# Case study: a minibinder against an sce7726 family protein

The target is an sce7726 family protein from bacteria, and the binder is a minibinder of 68 residues.

Target sequence: MNITETEIRAALLKQLARRAKTSSVQEELRIEQGSSRIDVAVIGKRLIGYEIKSDVDTFQRFSNQIHSYNRVFDEITLVCGPKHADAAQLVIPSWWGLMIAQRDVKGAVVLDKVRDAGTNGKQDPFSLASMLWKEEALELLDDKAAPGSKRASSNALWEQIALTFPLAAIKSFVKQTLVKRASVIAH

Starting binder sequence: MTEFEYIIFRYEVYSEVRREFRKIYQALEKLLKKDGASKEEAKKFRSKFQKEFFKTLEKLEEELKKLQ

Predicted complex (target, then binder):
């Protein structure tokens, strides 16, 4: 019997609920100006992504998602149904984590960790900066903004950030901003 | 070139240009601070560097549009 995305998502969110005290758990986090999104993100000390592939999903066009996620997240884990267990290890980068959904003896969906995620060595400063709204980008730039930046495009602001700030500073500000943004949206 | 191939190529070229300019900028900024540059001197350097960077990105965009 196929394990559905809804069942996998519910099991994942239940497992991640323990971390809500120290991290923000967000669903459907948009990246690359909305052209891509990850199923679940955990925002705390690290920016962690979880991608769900149920038994009925295919790995078609997954390469584009992998490239997009690799530009942004510190860690990424694929969470997939049991029918994908062997194929998943062939298609994901070696540093991605892997969890396999299984039914226990009571029929409940549980997640078995096959491997931990490693650390991403290829995060892109511009891709991280592009997660910021214009006002947020201006806030980060502050007195380092080029003259006329209040009238500049968002793209120009992201270029300035990627040029001038250390990656760690960009990541810290982006994570902080995403947490604040979720709090405002909830109200 | 297909639309998808163009999008990937465009992304890779911008990423390389940004990466190289970032390396140079951050190395030079460190040297200026080590040499005791004032806030005003650092701001002047940043403004000049940003102008050259954006000029290069504009030229890059012009060239990439020819391949579209």
């Amino acid at each position: 019997m196929n394990i559905t995305e809804t069942e996998i998502r519910a099991a994942l969110l239940k497992q991640l609920a323990r971390r809500a005290k120290t991290s923000s758990v967000q669903e459907e986090l948009r990246i690359e100006q909305g052209s891509s999104r990850i199923d679940v993100a955990v925002i705390g000390k690290r920016l962690i992504g979880y991608e769900i592939k149920s038994d009925v999903d295919t790995f078609q066009r997954f390469s584009n998602q992998i490239h997009s996620y690799n530009r942004v997240f510190d860690e990424i884990t694929l969470v997939c149904g049991p029918k994908h267990a062997d194929a998943a290890q062939l298609v994901i980068p070696s540093w991605w984590g892997l969890m396999i959904a299984q039914r226990d003896v009571k029929g409940a969906v549980v997640l078995d960790k096959v491997r931990d995620a490693g650390t991403n060595g290829k995060q892109d400063p511009f891709s991280l900066a592009s997660m910021l709204w214009k006002e947020e980008a201006l806030e980060l730039l502050d007195d380092k903004a080029a003259p006329g930046s209040k009238r500049a495009s968002s793209n120009a602001l992201w270029e300035q950030i990627a040029l001038t700030f250390p990656l760690a500073a960009i990541k810290s500000f982006v994570k902080q901003t995403l947490v604040k943004r979720a709090s405002v949206i909830a109200h | 070139m297909t639309e998808f191939e163009y999008i990937i190529f465009r992304y890779e070229v911008y990423s390389e240009v940004r990466r190289e300019f970032r390396k140079i900028y951050q190395a030079l900024e460190k040297l200026l601070k080590k040499d005791g540059a004032s806030k005003e001197e650092a701001k002047k350097f940043r403004s000049k560097f940003q102008k050259e960077f954006f000029k290069t990105l504009e030229k890059l965009e012009e060239e990439l549009k020819k391949l579209q």

Both the interfaces and the verdicts below are computed: models generated each complex and predictions ranked it, so nothing here has been measured and real binding remains unknown.

Mutant 1. The first mutant carries two mutations, I7→N and S15→A, both on the binder's helix 1. Neither I7 nor S15 has a steady contact with the target in the parent sequence. The pair is predicted to be advantageous, and the mutant becomes the new parent sequence. N7 and A15 still make no steady contact themselves. The modelled differences lie elsewhere: the binder's Y11 now packs against the target's D124, and the binder's Q50 against the target's A146. How two residues away from the target bring this about is not explained by the contacts, and the two mutations cannot be told apart.

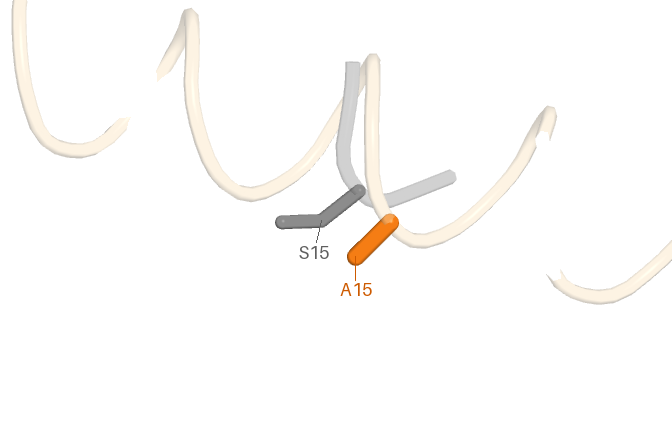
Close-up of S15→A, with the old side chain in gray and the new one in orange; target residues are blue in these views, but none is close enough to be drawn here. Each close-up shows one of several predicted models, with close polar atoms joined by dashes; the text follows the consensus of the predictions, so the two can differ.

Mutant 2. The next mutation, Y11→I, falls on helix 1. In the parent sequence, Y11 lies against the target's R71 and D124. With isoleucine here the modelled interface deteriorates, so the parent sequence stays as it was. I11 still packs against R71 but no longer against D124, and the binder's Q50 loses its contact with A146. A likely reason is that isoleucine, smaller than tyrosine and without an aromatic ring, covers less of this charged patch.

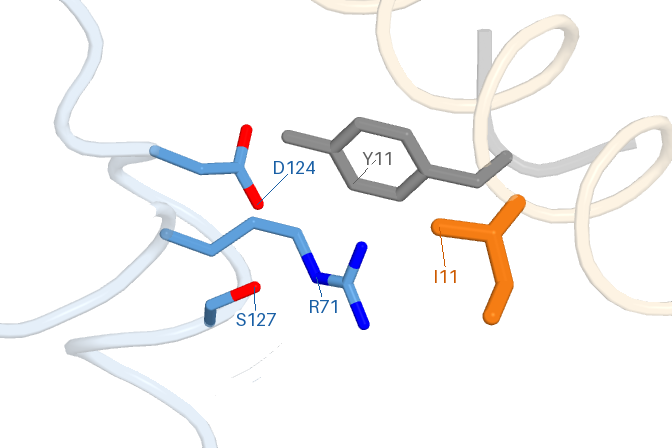
Close-up of Y11→I, with the target's R71, D124 and S127.

Mutant 3. Near the start of helix 1, F4→L exchanges one hydrophobic side chain for another. F4 packs against three target residues: S63, N64 and H67. The mutant is expected to be a weaker binder than the parent sequence and is not carried forward. L4 keeps only the contact with N64. Leucine is as greasy as phenylalanine in broad terms but lacks its flat ring, and the inference is that it cannot spread over the same stretch of the target.

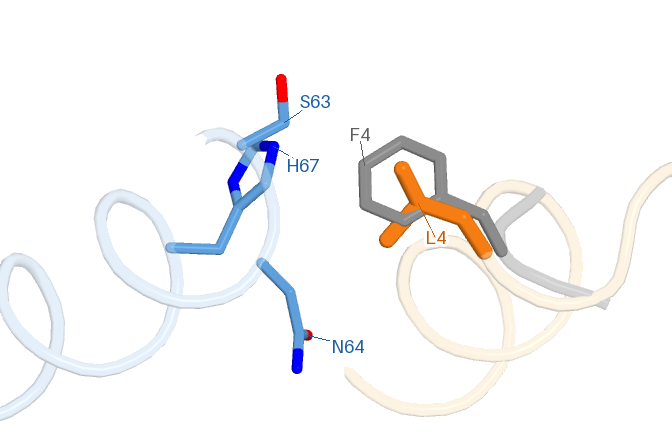
Close-up of F4→L, with the target's S63, N64 and H67.

Mutant 4. Three mutations come together here: Y11→N and R22→L on helix 1, and F53→Y on helix 2. Y11 packs against the target's R71 and D124. R22 packs against P125, and its side chain hydrogen-bonds to the backbone of A162 and F165. F53 packs against E159 and L163. The combination is predicted to be damaging, and the parent sequence is kept. N11 only grazes R71. L22 packs against T164 and F165 without the hydrogen bonds, which an aliphatic side chain cannot make. Y53, by contrast, keeps its packing and adds hydrogen bonds to E159. Elsewhere, the binder's F21 gains L163, while R18 no longer packs against E159, Y25 leaves L163 and R46 loses its hydrogen bond to the backbone of K144. The share of each mutation in the result is unknown.

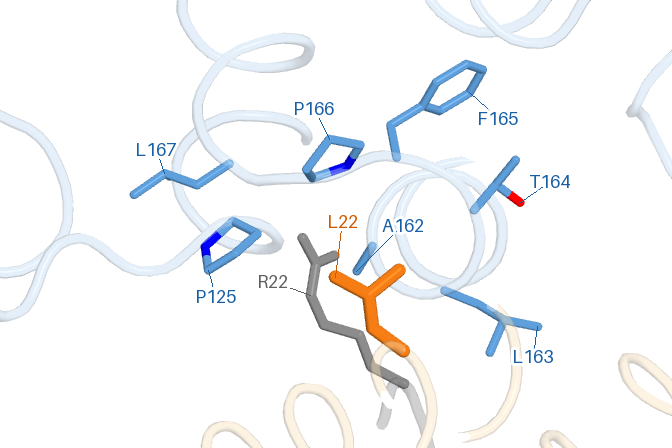
Close-up of R22→L, with the target's P125, A162, L163, T164, F165, P166 and L167.

Mutant 5. A single mutation on helix 2, Q50→I, replaces a polar side chain with a hydrophobic one. Q50 packs against the target's A146. The modelled interface improves, and this mutant becomes the parent sequence. I50 now packs against the target's Q160, and the binder's R46 gains both packing and a hydrogen bond to T164. There are losses too, since F53 leaves L163 and F54 leaves Q160. One plausible reading is that a greasy side chain suits this spot better than a polar one, which pays a price for being buried.

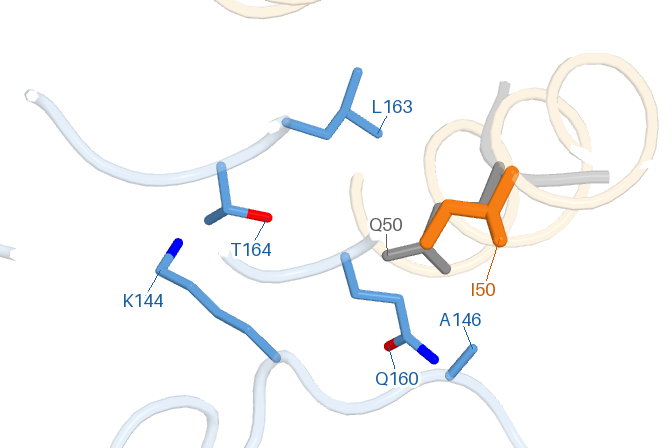
Close-up of Q50→I, with the target's K144, A146, Q160, L163 and T164.

Mutant 6. Y25→S, on helix 1, puts a small polar residue in place of a large aromatic one. Y25 packs against the target's L163. This mutant is expected to be a much weaker binder, and the parent sequence is retained. The model no longer settles on a reliable arrangement of the two proteins, so there are no new contacts to read. Serine has too little greasy surface to replace the tyrosine ring against L163, which is probably what matters.

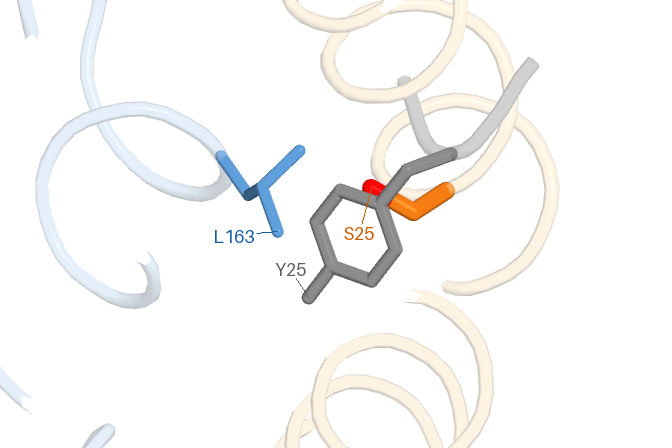
Close-up of Y25→S, with the target's L163.

Mutant 7. This triple mutant combines R18→K on helix 1 with R46→L and F54→Y on helix 2. R18 packs against the target's F126 and E159 and forms a salt bridge with E159. R46 packs against K144 and T164, with hydrogen bonds to T164 and to the backbone of K144. F54 packs against A156 and E159. Together the mutations are predicted to be severely damaging, and none is carried forward. No trustworthy interface emerges from the model. Leucine at 46 cannot form the hydrogen bonds of arginine, which may contribute, but the three effects are not separated.

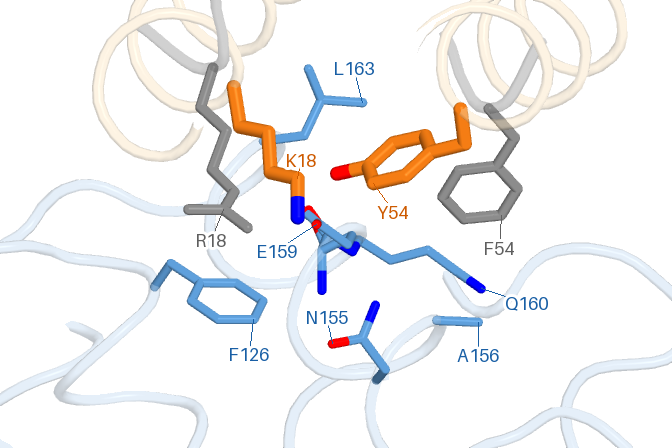
Close-up of R18→K and F54→Y, the mutant laid onto the earlier design's pose, with the target's F126, N155, A156, E159, Q160 and L163.

Mutant 8. Position 54 is now mutated alone, F54→L. The phenylalanine packs against the target's A156 and E159. The mutation is tolerated: the prediction is about level with the parent sequence, which therefore stays in place. L54 touches the same two residues, and the binder's F53 regains packing against L163. It seems that this site needs a hydrophobic side chain more than it needs an aromatic ring.

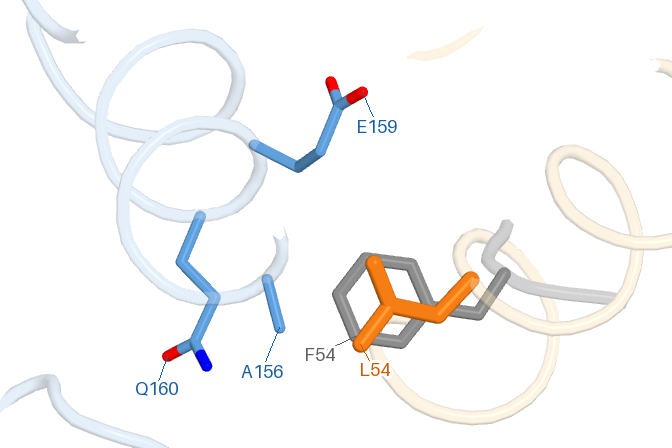
Close-up of F54→L, with the target's A156, E159 and Q160.

Mutant 9. R22→W changes helix 1 at a residue that hydrogen-bonds to the backbone of the target's A162 and F165 and packs against P166. The modelled interface deteriorates sharply, and the parent sequence stands. The model gives no dependable placement for W22. Tryptophan is large but uncharged, and it has far less hydrogen-bonding capacity than arginine, so it probably cannot serve the exposed backbone groups here.

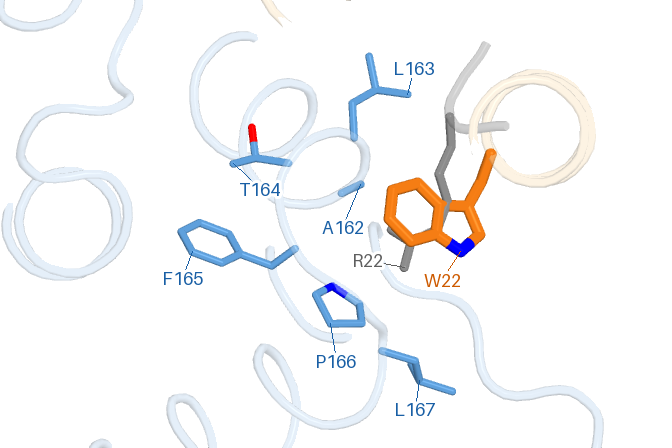
Close-up of R22→W, with the target's A162, L163, T164, F165, P166 and L167.

Mutant 10. Two helix 2 mutations are paired: R46→K and I50→A. R46 packs against the target's K144 and T164, with hydrogen bonds to T164 and to the backbone of K144, while I50 packs against Q160. The pair is predicted to be strongly damaging and is dropped. The binder shifts on the target. K46 has no steady contact, and A50 merely brushes L163. The binder's R18 forms a salt bridge with D124 in place of its packing on E159, F21 and R22 move onto L163, and F4 and Y11 lose H67 and D124 respectively. Alanine offers little hydrophobic surface, and lysine has fewer hydrogen-bonding groups than arginine; either could be responsible.

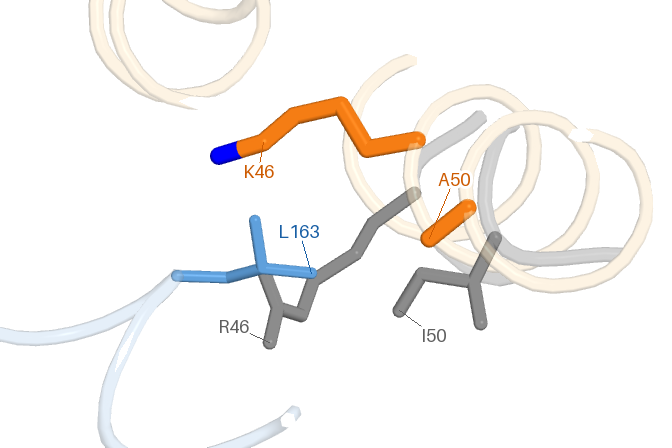
Close-up of R46→K and I50→A, the old binder laid onto the new pose, with the target's L163.

Mutant 11. R18→I and E29→N on helix 1 are joined by R46→Y on helix 2. R18 packs against the target's F126 and E159 and is salt-bridged to E159; E29 only skims K144; R46 has its packing and hydrogen bonds at K144 and T164. The triple mutant is expected to be a far weaker binder, and the parent sequence remains. Again the model is not confident in any arrangement. Isoleucine cannot pair with the negative charge of E159, a likely part of the cause, though the mutations are not isolated from one another.

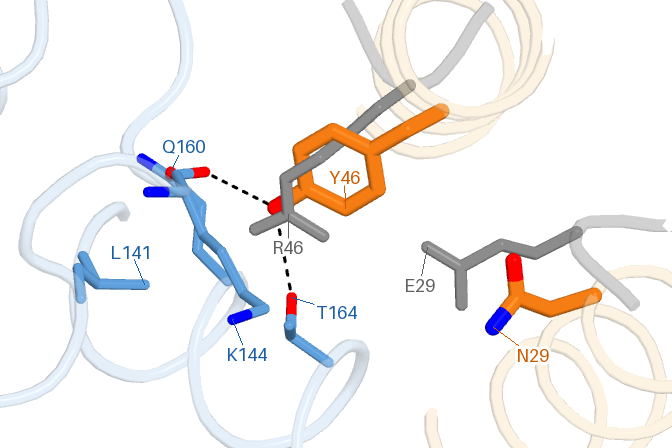
Close-up of R46→Y and E29→N, with the target's L141, K144, Q160 and T164.

Mutant 12. F4→Q and R22→F both lie on helix 1. F4 packs against the target's S63, N64 and H67, and R22 hydrogen-bonds to the backbone of A162 and F165 while packing against P166. Their combined replacement is predicted to be highly damaging, so neither is kept. The modelled complex is too uncertain to yield contacts. Phenylalanine at 22 can form no side-chain hydrogen bonds, which fits the result, but glutamine at 4 may weigh in as well.

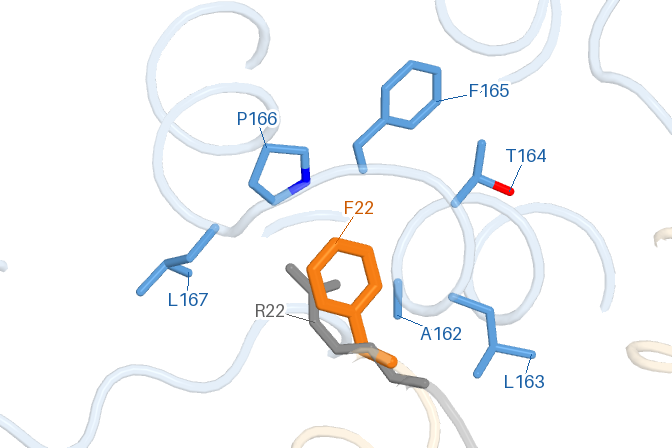
Close-up of R22→F, with the target's A162, L163, T164, F165, P166 and L167.

Mutant 13. Another helix 1 pair joins R22→M to Q26→K. R22 is the residue bonded to the backbone of the target's A162 and F165; Q26 has only slight contact with L163 and T164. The interface is predicted to suffer badly, and the parent sequence is unchanged. No reliable pose is available for comparison. Methionine is long and flexible but uncharged, so length alone probably does not replace arginine, although the effect of K26 is not known separately.

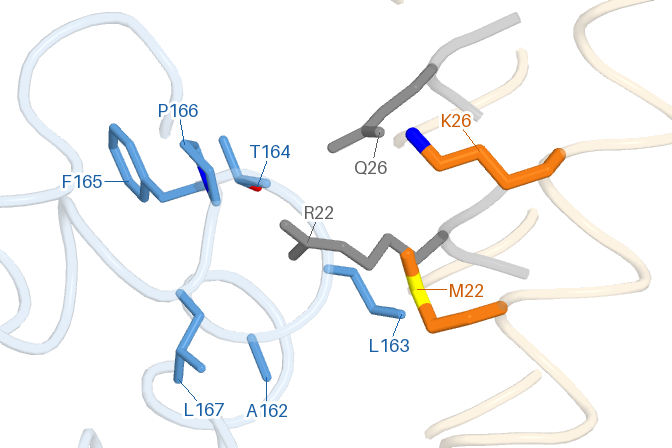
Close-up of R22→M and Q26→K, with the target's A162, L163, T164, F165, P166 and L167.

Mutant 14. Three helix 1 mutations are made at once: Y11→F, F21→K and L32→I. Y11 packs against the target's R71 and D124, F21 lightly touches L163, and L32 has no steady contact. The mutant is expected to be a stronger binder and becomes the parent sequence. F11 keeps both of its neighbors, K21 still touches L163 lightly, and I32 remains away from the target. The binder's R22 now hydrogen-bonds to the backbone of L163 and T164 and packs against L163, while giving up its bond to A162. F11 retains the aromatic ring, which may be why the change is accommodated, but the gain cannot be assigned to any one mutation.

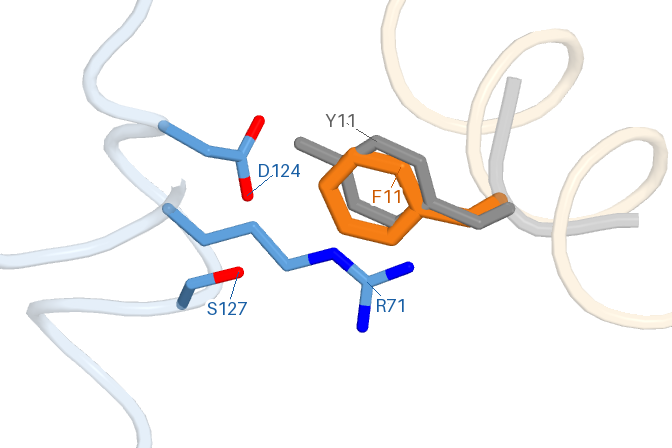
Close-up of Y11→F, with the target's R71, D124 and S127.

Mutant 15. The last mutation, I50→H, returns to helix 2. I50 packs against the target's A146 and Q160. Histidine here is predicted to be severely damaging, and the parent sequence is kept. The model finds no convincing interface. A polar ring in place of a hydrophobic side chain is the probable difficulty.

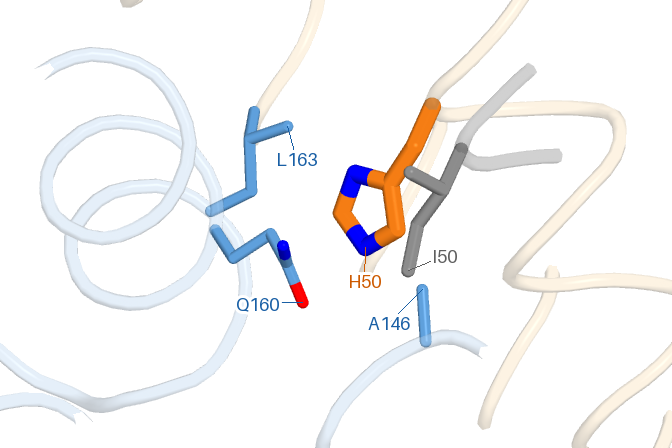
Close-up of I50→H, with the target's A146, Q160 and L163.

The best design overall is therefore mutant 14, which combines I7→N, S15→A, Q50→I, Y11→F, F21→K and L32→I. It is predicted to be far better than the starting binder.

Final binder sequence: MTEFEYNIFRFEVYAEVRREKRKIYQALEKLIKKDGASKEEAKKFRSKFIKEFFKTLEKLEEELKKLQ

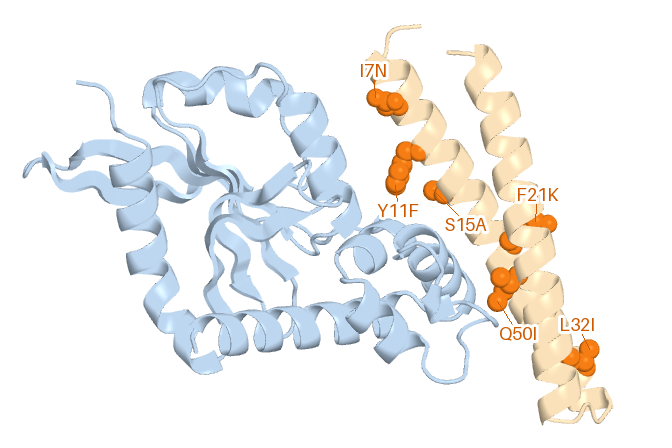
The whole final complex, with the target in pale blue, the binder in pale orange, and the side chains that differ from the start as orange spheres.

What this target wants from a binder, as far as the predictions show, is a row of aromatic and hydrophobic side chains set among well-placed arginines. On helix 1, they favor phenylalanine at 4, beside S63 and N64, and an aromatic residue at 11, against R71 and D124; leucine at 4 and isoleucine at 11 both fare worse. Position 25 needs a large aromatic side chain against L163, and serine is a poor substitute.

Arginine at 22 has the clearest case among the charged residues. It reaches the backbone of the target's 163 to 165 stretch, and tryptophan alone is enough to spoil the prediction; leucine, phenylalanine and methionine also fail, though always in company. Arginines at 18, paired with E159, and at 46, bonded at K144 and T164, look important too, but they were only ever replaced alongside other residues, so that lesson is less certain.

On helix 2, position 50 favors isoleucine over glutamine or histidine, and alanine may be too small. Position 54 accepts phenylalanine or leucine. F49 and L57 pack against L163 and E159 but were never varied. The predictions advise against polar side chains at 25 and 50, and against giving up the arginine at 22. They also suggest that residues away from the target deserve attention, since the changes at 7 and 15 help as a pair for reasons the contacts do not reveal.